Scientist: Which surface of the target does the binder cover?

Colleague: A mostly helical patch on the plasmid maintenance system killer protein from Bdellovibrionales, with hydrophobic side chains bordered by charged ones. The structures and binding changes I describe are computed predictions, not observations.

Scientist: Here is the target: MIKDFSNKLASDLYHKGSCKGLPRQYWLRAIHLLEVMDAVESFEELKRQGFPPSVRLHPLAGKRKGEWAIDIHKISGWRITFRFEQSEFVDVKVEDYH

And the starting 86-residue minibinder: MNEKEKEFFKMYKEMKEEVVKIIEKNGKKGSRKEVMRALSRFISKFDKMGPSEEEEEIFMKLMARLIAEVEEEIEKLEKKLKKKKQ

This is the structural model for those sequences.
């Protein structure tokens, strides 16, 4: 389950089906990933999703330690980041990692 | 065209048909969110086909085109409503 979003881009994608800032070709994958995150009952269930190689789930390091990322499109650098706390996904946001 | 490309175009047609069904059922109110959610469920189907990196790039271009067509269709419906109220 998703508890909250930490940027407008992710919130608008999930609640409105549109956003500013993410190229349109990535919208459906981003929405799909957000819906999967909201539907799963545990982080282990998310890890068991059969995502293609371009959609990689991995922890962040350094200043972002404690956060996780799942790629929307590996080559472009677009990804969803979040924390997993108290059985929920928190601080969910969409960002460009370049 | 190879077999996977044929499957991708078939899926694209199914996605367009789903858009039409949703718009016809719901009218204009709330259609964008519902359309995008319904279309996003096809991503799971696409992923299970085991697409290559090249196939993913092709699919994403089709998705951008499809979304543009959806936005155009919603705009057409909004214009018809505006004229009807005049």
């Amino acid at each position: 389950m998703i508890k909250d979003f930490s940027n407008k881009l992710a919130s608008d994608l999930y609640h409105k089906g549109s956003c500013k800032g993410l190229p349109r070709q990535y919208w459906l994958r981003a929405i799909h990933l957000l819906e999967v995150m909201d539907a799963v009952e545990s982080f282990e269930e998310l890890k068991r999703q059969g995502f293609p190689p371009s959609v990689r789930l991995h922890p962040l390091a350094g200043k972002r330690k404690g956060e996780w990322a799942i790629d929307i499109h590996k080559i472009s650098g677009w990804r969803i980041t979040f924390r997993f706390e108290q059985s929920e996904f928190v601080d969910v946001k969409v960002e460009d990692y370049h | 065209m190879n077999e996977k490309e044929k499957e991708f175009f078939k899926m694209y047609k199914e996605m367009k048909e789903e858009v039409v069904k949703i718009i016809e059922k719901n009218g204009k109110k709330g259609s964008r969110k519902e359309v995008m959610r319904a279309l996003s469920r096809f991503i799971s189907k696409f992923d299970k086909m085991g697409p290559s990196e090249e196939e993913e790039e092709i699919f994403m271009k089709l998705m951008a085109r499809l979304i543009a067509e959806v936005e155009e269709e919603i705009e057409k419906l909004e214009k018809k409503l505006k004229k009807k109220k005049q």

Colleague: Its second and third helices cover that patch. I'll label target residues as such; all others are the binder's.

Scientist: In which direction does D47Y+E71D push binding?

Colleague: Sharply downward from the start, as predicted. In helix 2, D47 forms a salt bridge with target R29; uncharged tyrosine keeps only the packing against target P52. In helix 3, the shortened acid at 71 still pairs with target R24, so position 47 is the likelier cause.

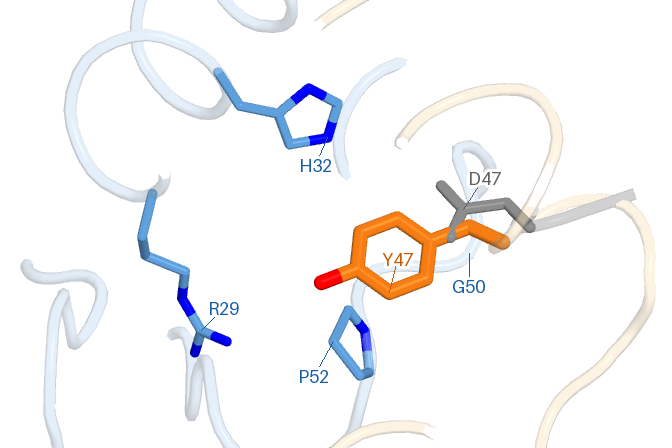
D47Y near target R29 and P52, with the old binder overlaid on the new pose, the old side chain gray, the new orange and target residues blue. Each close-up shows one of several predicted models, with close polar atoms joined by dashes; the text goes by what most predictions agree on, which may be fewer bonds.

Scientist: Following K33R+E57L, how does the binder compare with the current lead?

Colleague: It is predicted to bind worse. Arginine at 33, in helix 2, stays against target H15 and K16 and adds a hydrogen bond to target Y14's backbone. But leucine at 57, in helix 3, cannot make glutamate's hydrogen bond to target H73, which may outweigh that gain.

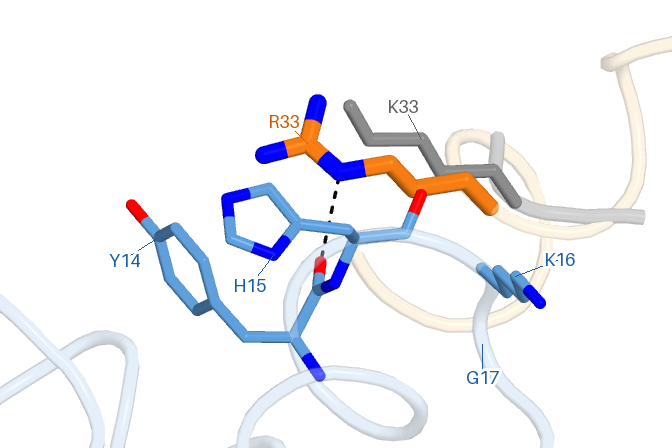
K33R beside target Y14, H15 and K16.

Scientist: Predict how L39F+I43L+I67S shifts affinity.

Colleague: Predicted affinity drops steeply. In helix 2, position 39 still meets target L28, but 43 loses target R29. In helix 3, small, polar serine abandons I67's packing against target R24 and W27 for target L28. R37's salt bridge to target E35 also disappears.

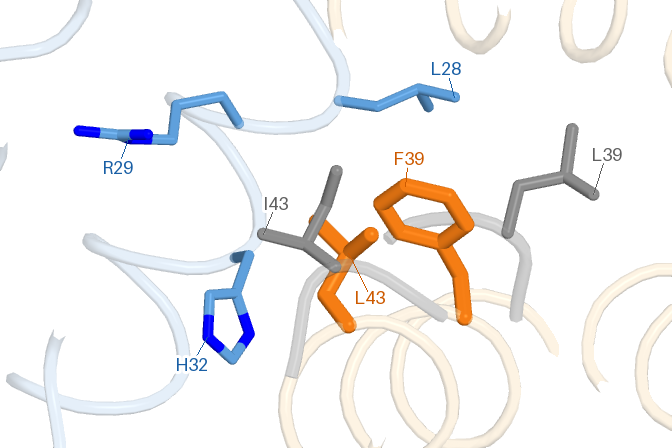
I43L and L39F with target L28, R29 and H32.

Scientist: I need a binder at least as good as the current lead. Does E56Q+I67V clear that bar?

Colleague: No, it is predicted to fall far short. E56, in helix 3, originally hydrogen-bonds to target S54. Glutamine removes its charge, while valine shortens the side chain against target R24 and W27. The mutant has no reliable placement, so contacts cannot explain the loss.

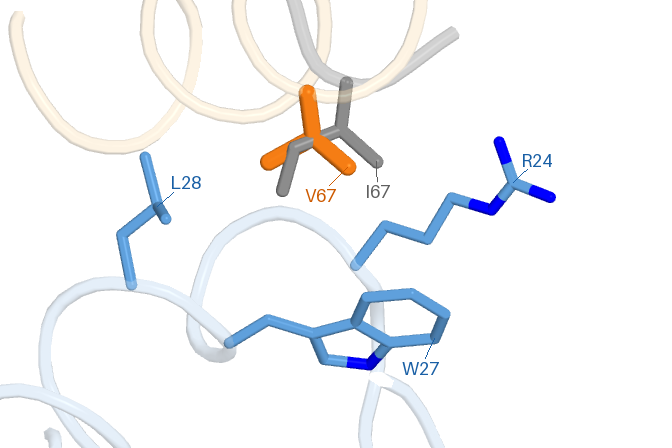
I67V near target R24, W27 and L28.

Scientist: Would you keep I43M+I67V or drop it?

Colleague: Drop it; modelled binding suffers badly. Methionine preserves I43's contacts with target L28, R29 and H32, whereas valine meets target L28 instead of R24 and W27. Lost reach at 67 may matter, though packing also thins along helix 2.

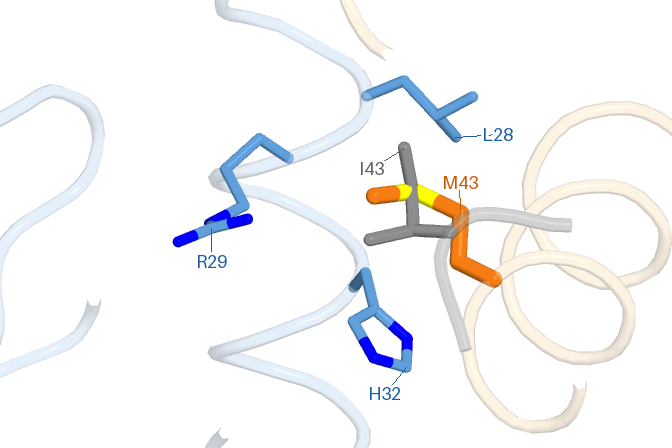
I43M among target L28, R29 and H32.

Scientist: Is K33H+R41S+I67L likely to strengthen binding?

Colleague: No, it is expected to weaken it greatly. Histidine loses K33's packing against target H15 and K16, and position 41 has no stable contact either way. Leucine retains target W27 but trades target R24 for L28, suggesting that branching matters as well as hydrophobicity.

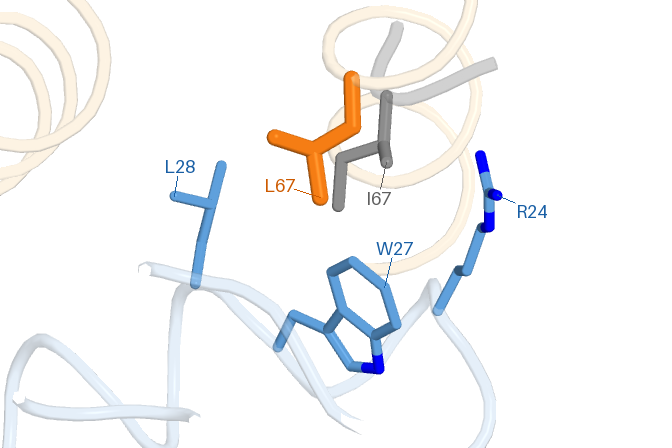
I67L beside target R24, W27 and L28.

Scientist: Which way does S40N+E53D push binding?

Colleague: Far downward, in the prediction. S40, in helix 2, nestles among target L28, I31 and H32 and hydrogen-bonds to target E35, while E53 only grazes target I75. Asparagine may crowd serine's niche, but there is no dependable pose to confirm that.

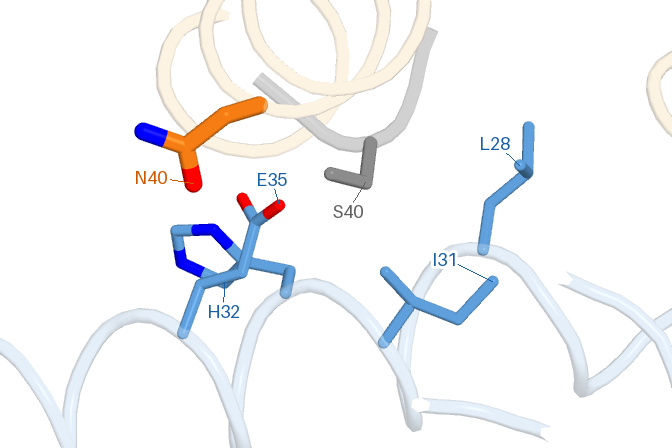
S40N overlaid on the earlier pose, with target L28, I31, H32 and E35.

Scientist: How does M15Y+I67F compare with the current lead?

Colleague: Its computed binding is much worse. Position 15, in helix 1, loses a marginal contact with target L28. Phenylalanine at 67 meets target W27 and L28 but misses target R24. Its bulk may shift the binder, since K33, M36 and R37 also lose some packing.

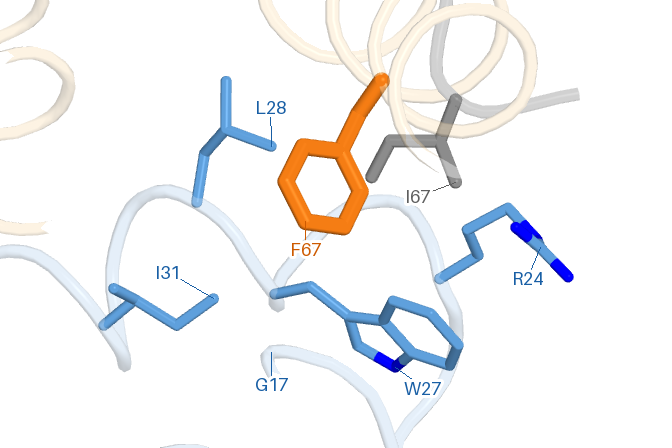
I67F with target R24, W27 and L28.

Scientist: What shift in affinity do you predict for K29P+R32G+M60L?

Colleague: Upward; predicted affinity rises, and this mutant replaces the start as the current lead. Loop position 29 makes no lasting contact, and glycine removes R32's faint touch on target K16 and S18. Leucine at 60, in helix 3, keeps methionine's partners, target Q25, Y26 and H73. Elsewhere, M36 gains packing against target W27, and E71 against target R24 and W27. Rigid proline and flexible glycine might reshape the entry to helix 2, but no mutation can be credited alone.

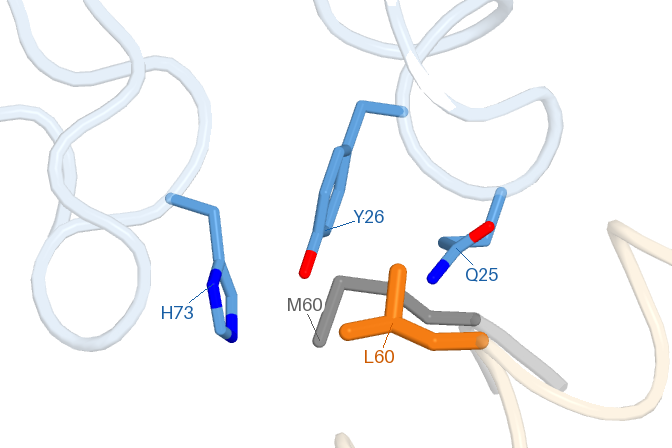
M60L against target Q25, Y26 and H73.

Scientist: Does I43H+L60H at least match the current lead?

Colleague: No, predicted binding falls far below it. I43 lies against target L28, R29 and H32, and L60 against target Q25, Y26 and H73. Polar histidine rings may suit these packed positions poorly, though the mutant's placement is uncertain.

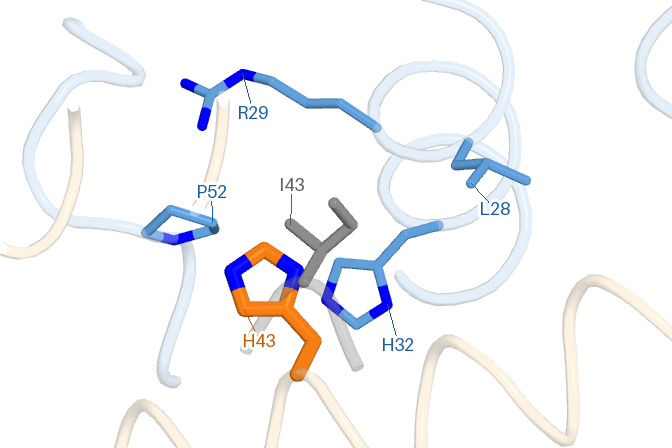
I43H near target L28, R29 and H32.

Scientist: Keep or drop E53M+I67W?

Colleague: Drop it; computed binding suffers heavily. E53 has no stable partner, while I67 now fits against target R24, W27 and L28. Tryptophan may simply be too large there, but no trustworthy pose emerges.

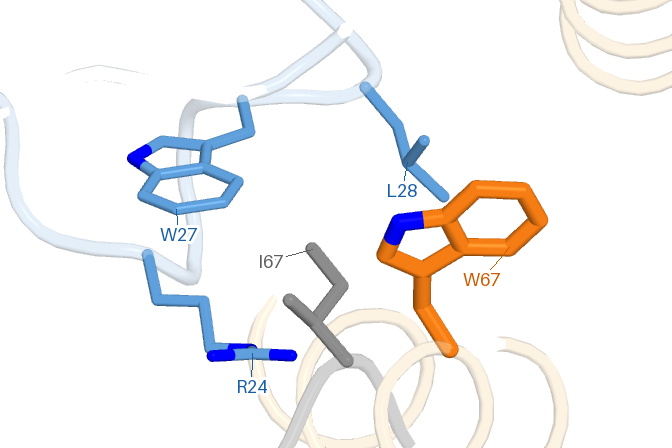
I67W beside target R24, W27 and L28.

Scientist: Is Y12K+M36L+M63A likely to strengthen binding?

Colleague: No, a large weakening is predicted. Position 12 stays off the interface, and leucine at 36 keeps target G17 and W27 while adding target I31. In helix 3, alanine reduces M63's packing against target L28 to a graze, and E71 loses its packing. A gap left at 63 is a plausible cause.

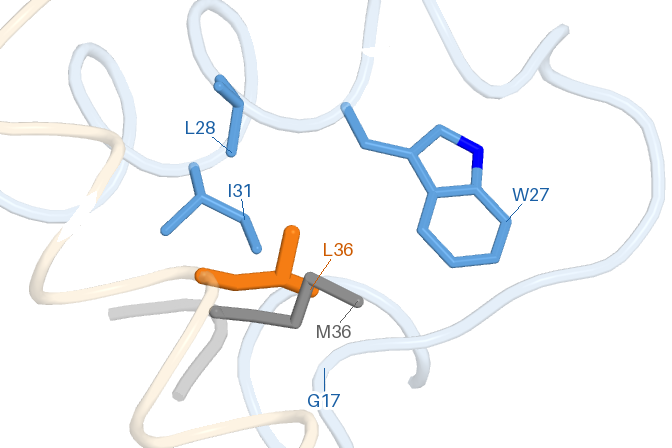
M36L with target G17, W27 and I31.

Scientist: In which direction does K33V+M36F+L60M push binding?

Colleague: Strongly downward, as modelled. Valine shortens a side chain that lies along target H15 and K16 and hydrogen-bonds to the former's backbone. Phenylalanine puts a rigid ring where M36 meets target G17 and W27, and 60 reverts to methionine. Without a credible pose, the cause stays open.

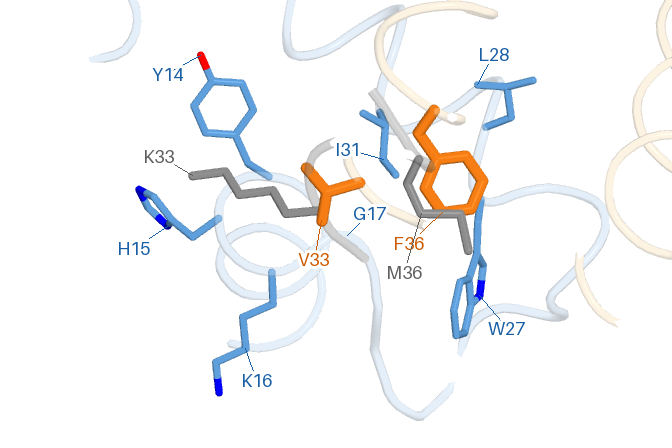
M36F and K33V near target H15, K16, G17 and W27.

Scientist: Following S40Y+L60S, how does binding compare with the current lead's?

Colleague: It is predicted to be much worse. Tyrosine probably overfills S40's niche by target I31 and H32, while serine offers less surface than leucine to target Y26. Both are inferences, since the mutant cannot be placed reliably.

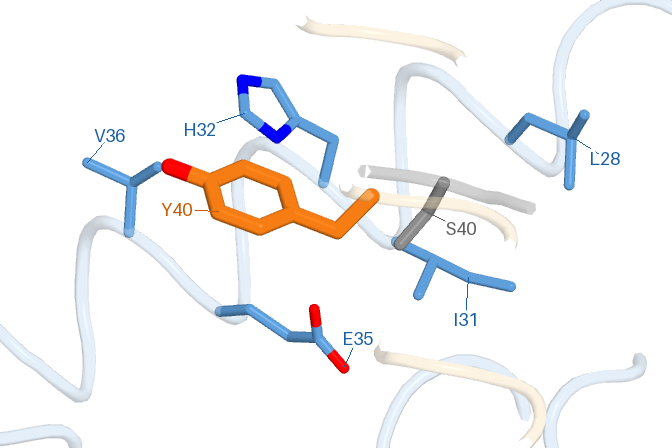
S40Y overlaid on the earlier pose, with target L28, I31, H32 and E35.

Scientist: Predict how M36L+R37D+E57Q shifts affinity.

Colleague: Expected affinity drops sharply. Aspartate replaces R37's salt bridge to target E35 with a like charge, which could repel. The other mutations alter side chains that meet target W27 and H73, and an uncertain pose leaves their share unclear.

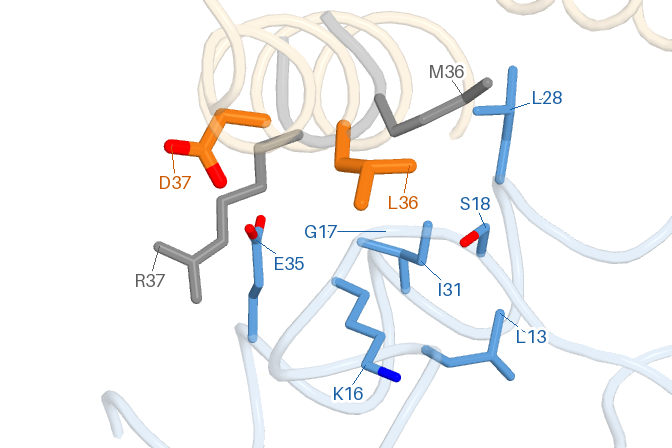
M36L and R37D overlaid on the earlier pose, with target G17, I31 and E35.

Scientist: Does K33R+R37F clear the bar set by the current lead?

Colleague: Yes, it is predicted to surpass it, and both mutations carry forward. Arginine keeps K33's contacts and adds a hydrogen bond to target Y14's backbone. Phenylalanine lies against target Y14, I31 and E35, while R41 takes over the salt bridge to target E35. The binder thus seems to gain packing without sacrificing charge pairing. K33R also appears in a losing mutant, so its own contribution is unknown.

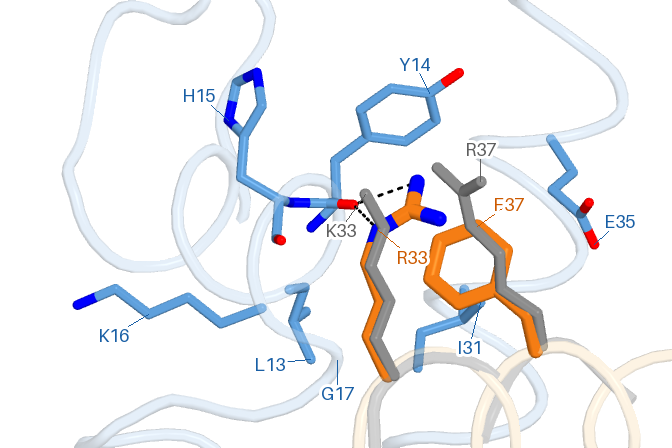
K33R and R37F with target Y14, H15, K16, I31 and E35.

Scientist: Which design is best overall?

Colleague: The predictions favor the start plus K29P+R32G+K33R+R37F+M60L, whose interface is confidently modelled: MNEKEKEFFKMYKEMKEEVVKIIEKNGKPGSGREVMFALSRFISKFDKMGPSEEEEEIFLKLMARLIAEVEEEIEKLEKKLKKKKQ

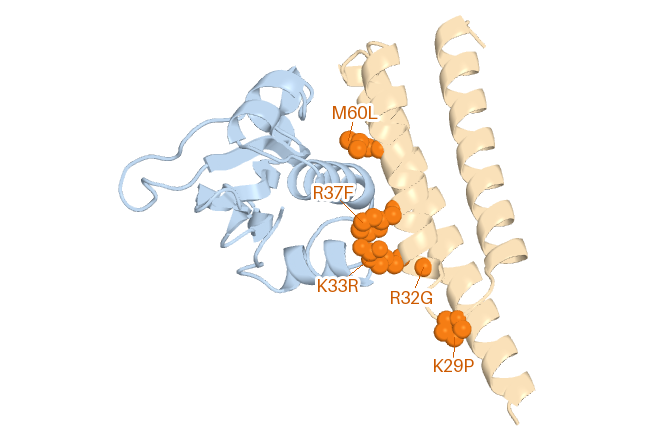
The final complex, with the target pale blue, the binder pale orange and side chains that differ from the start as orange spheres.

Scientist: What does this target want from a binder?

Colleague: The predictions favor hydrophobic cover around target W27 and L28 from M36, L39, I43, M63 and I67, extended by F37 toward target Y14 and L60 toward target Y26. Position 40 appears to need something small, like serine. Around the rim, they favor a long hydrogen-bond donor at 33, a positive partner for target E35, and acids at 47 and 71 facing target R29 and R24.

They disfavor bulk at 40, an acid at 37, polar residues at 43 and 60, and trimming 63. Every mutant replacing I67 fares far worse. Because the mutations always come in groups, each of these preferences remains an inference.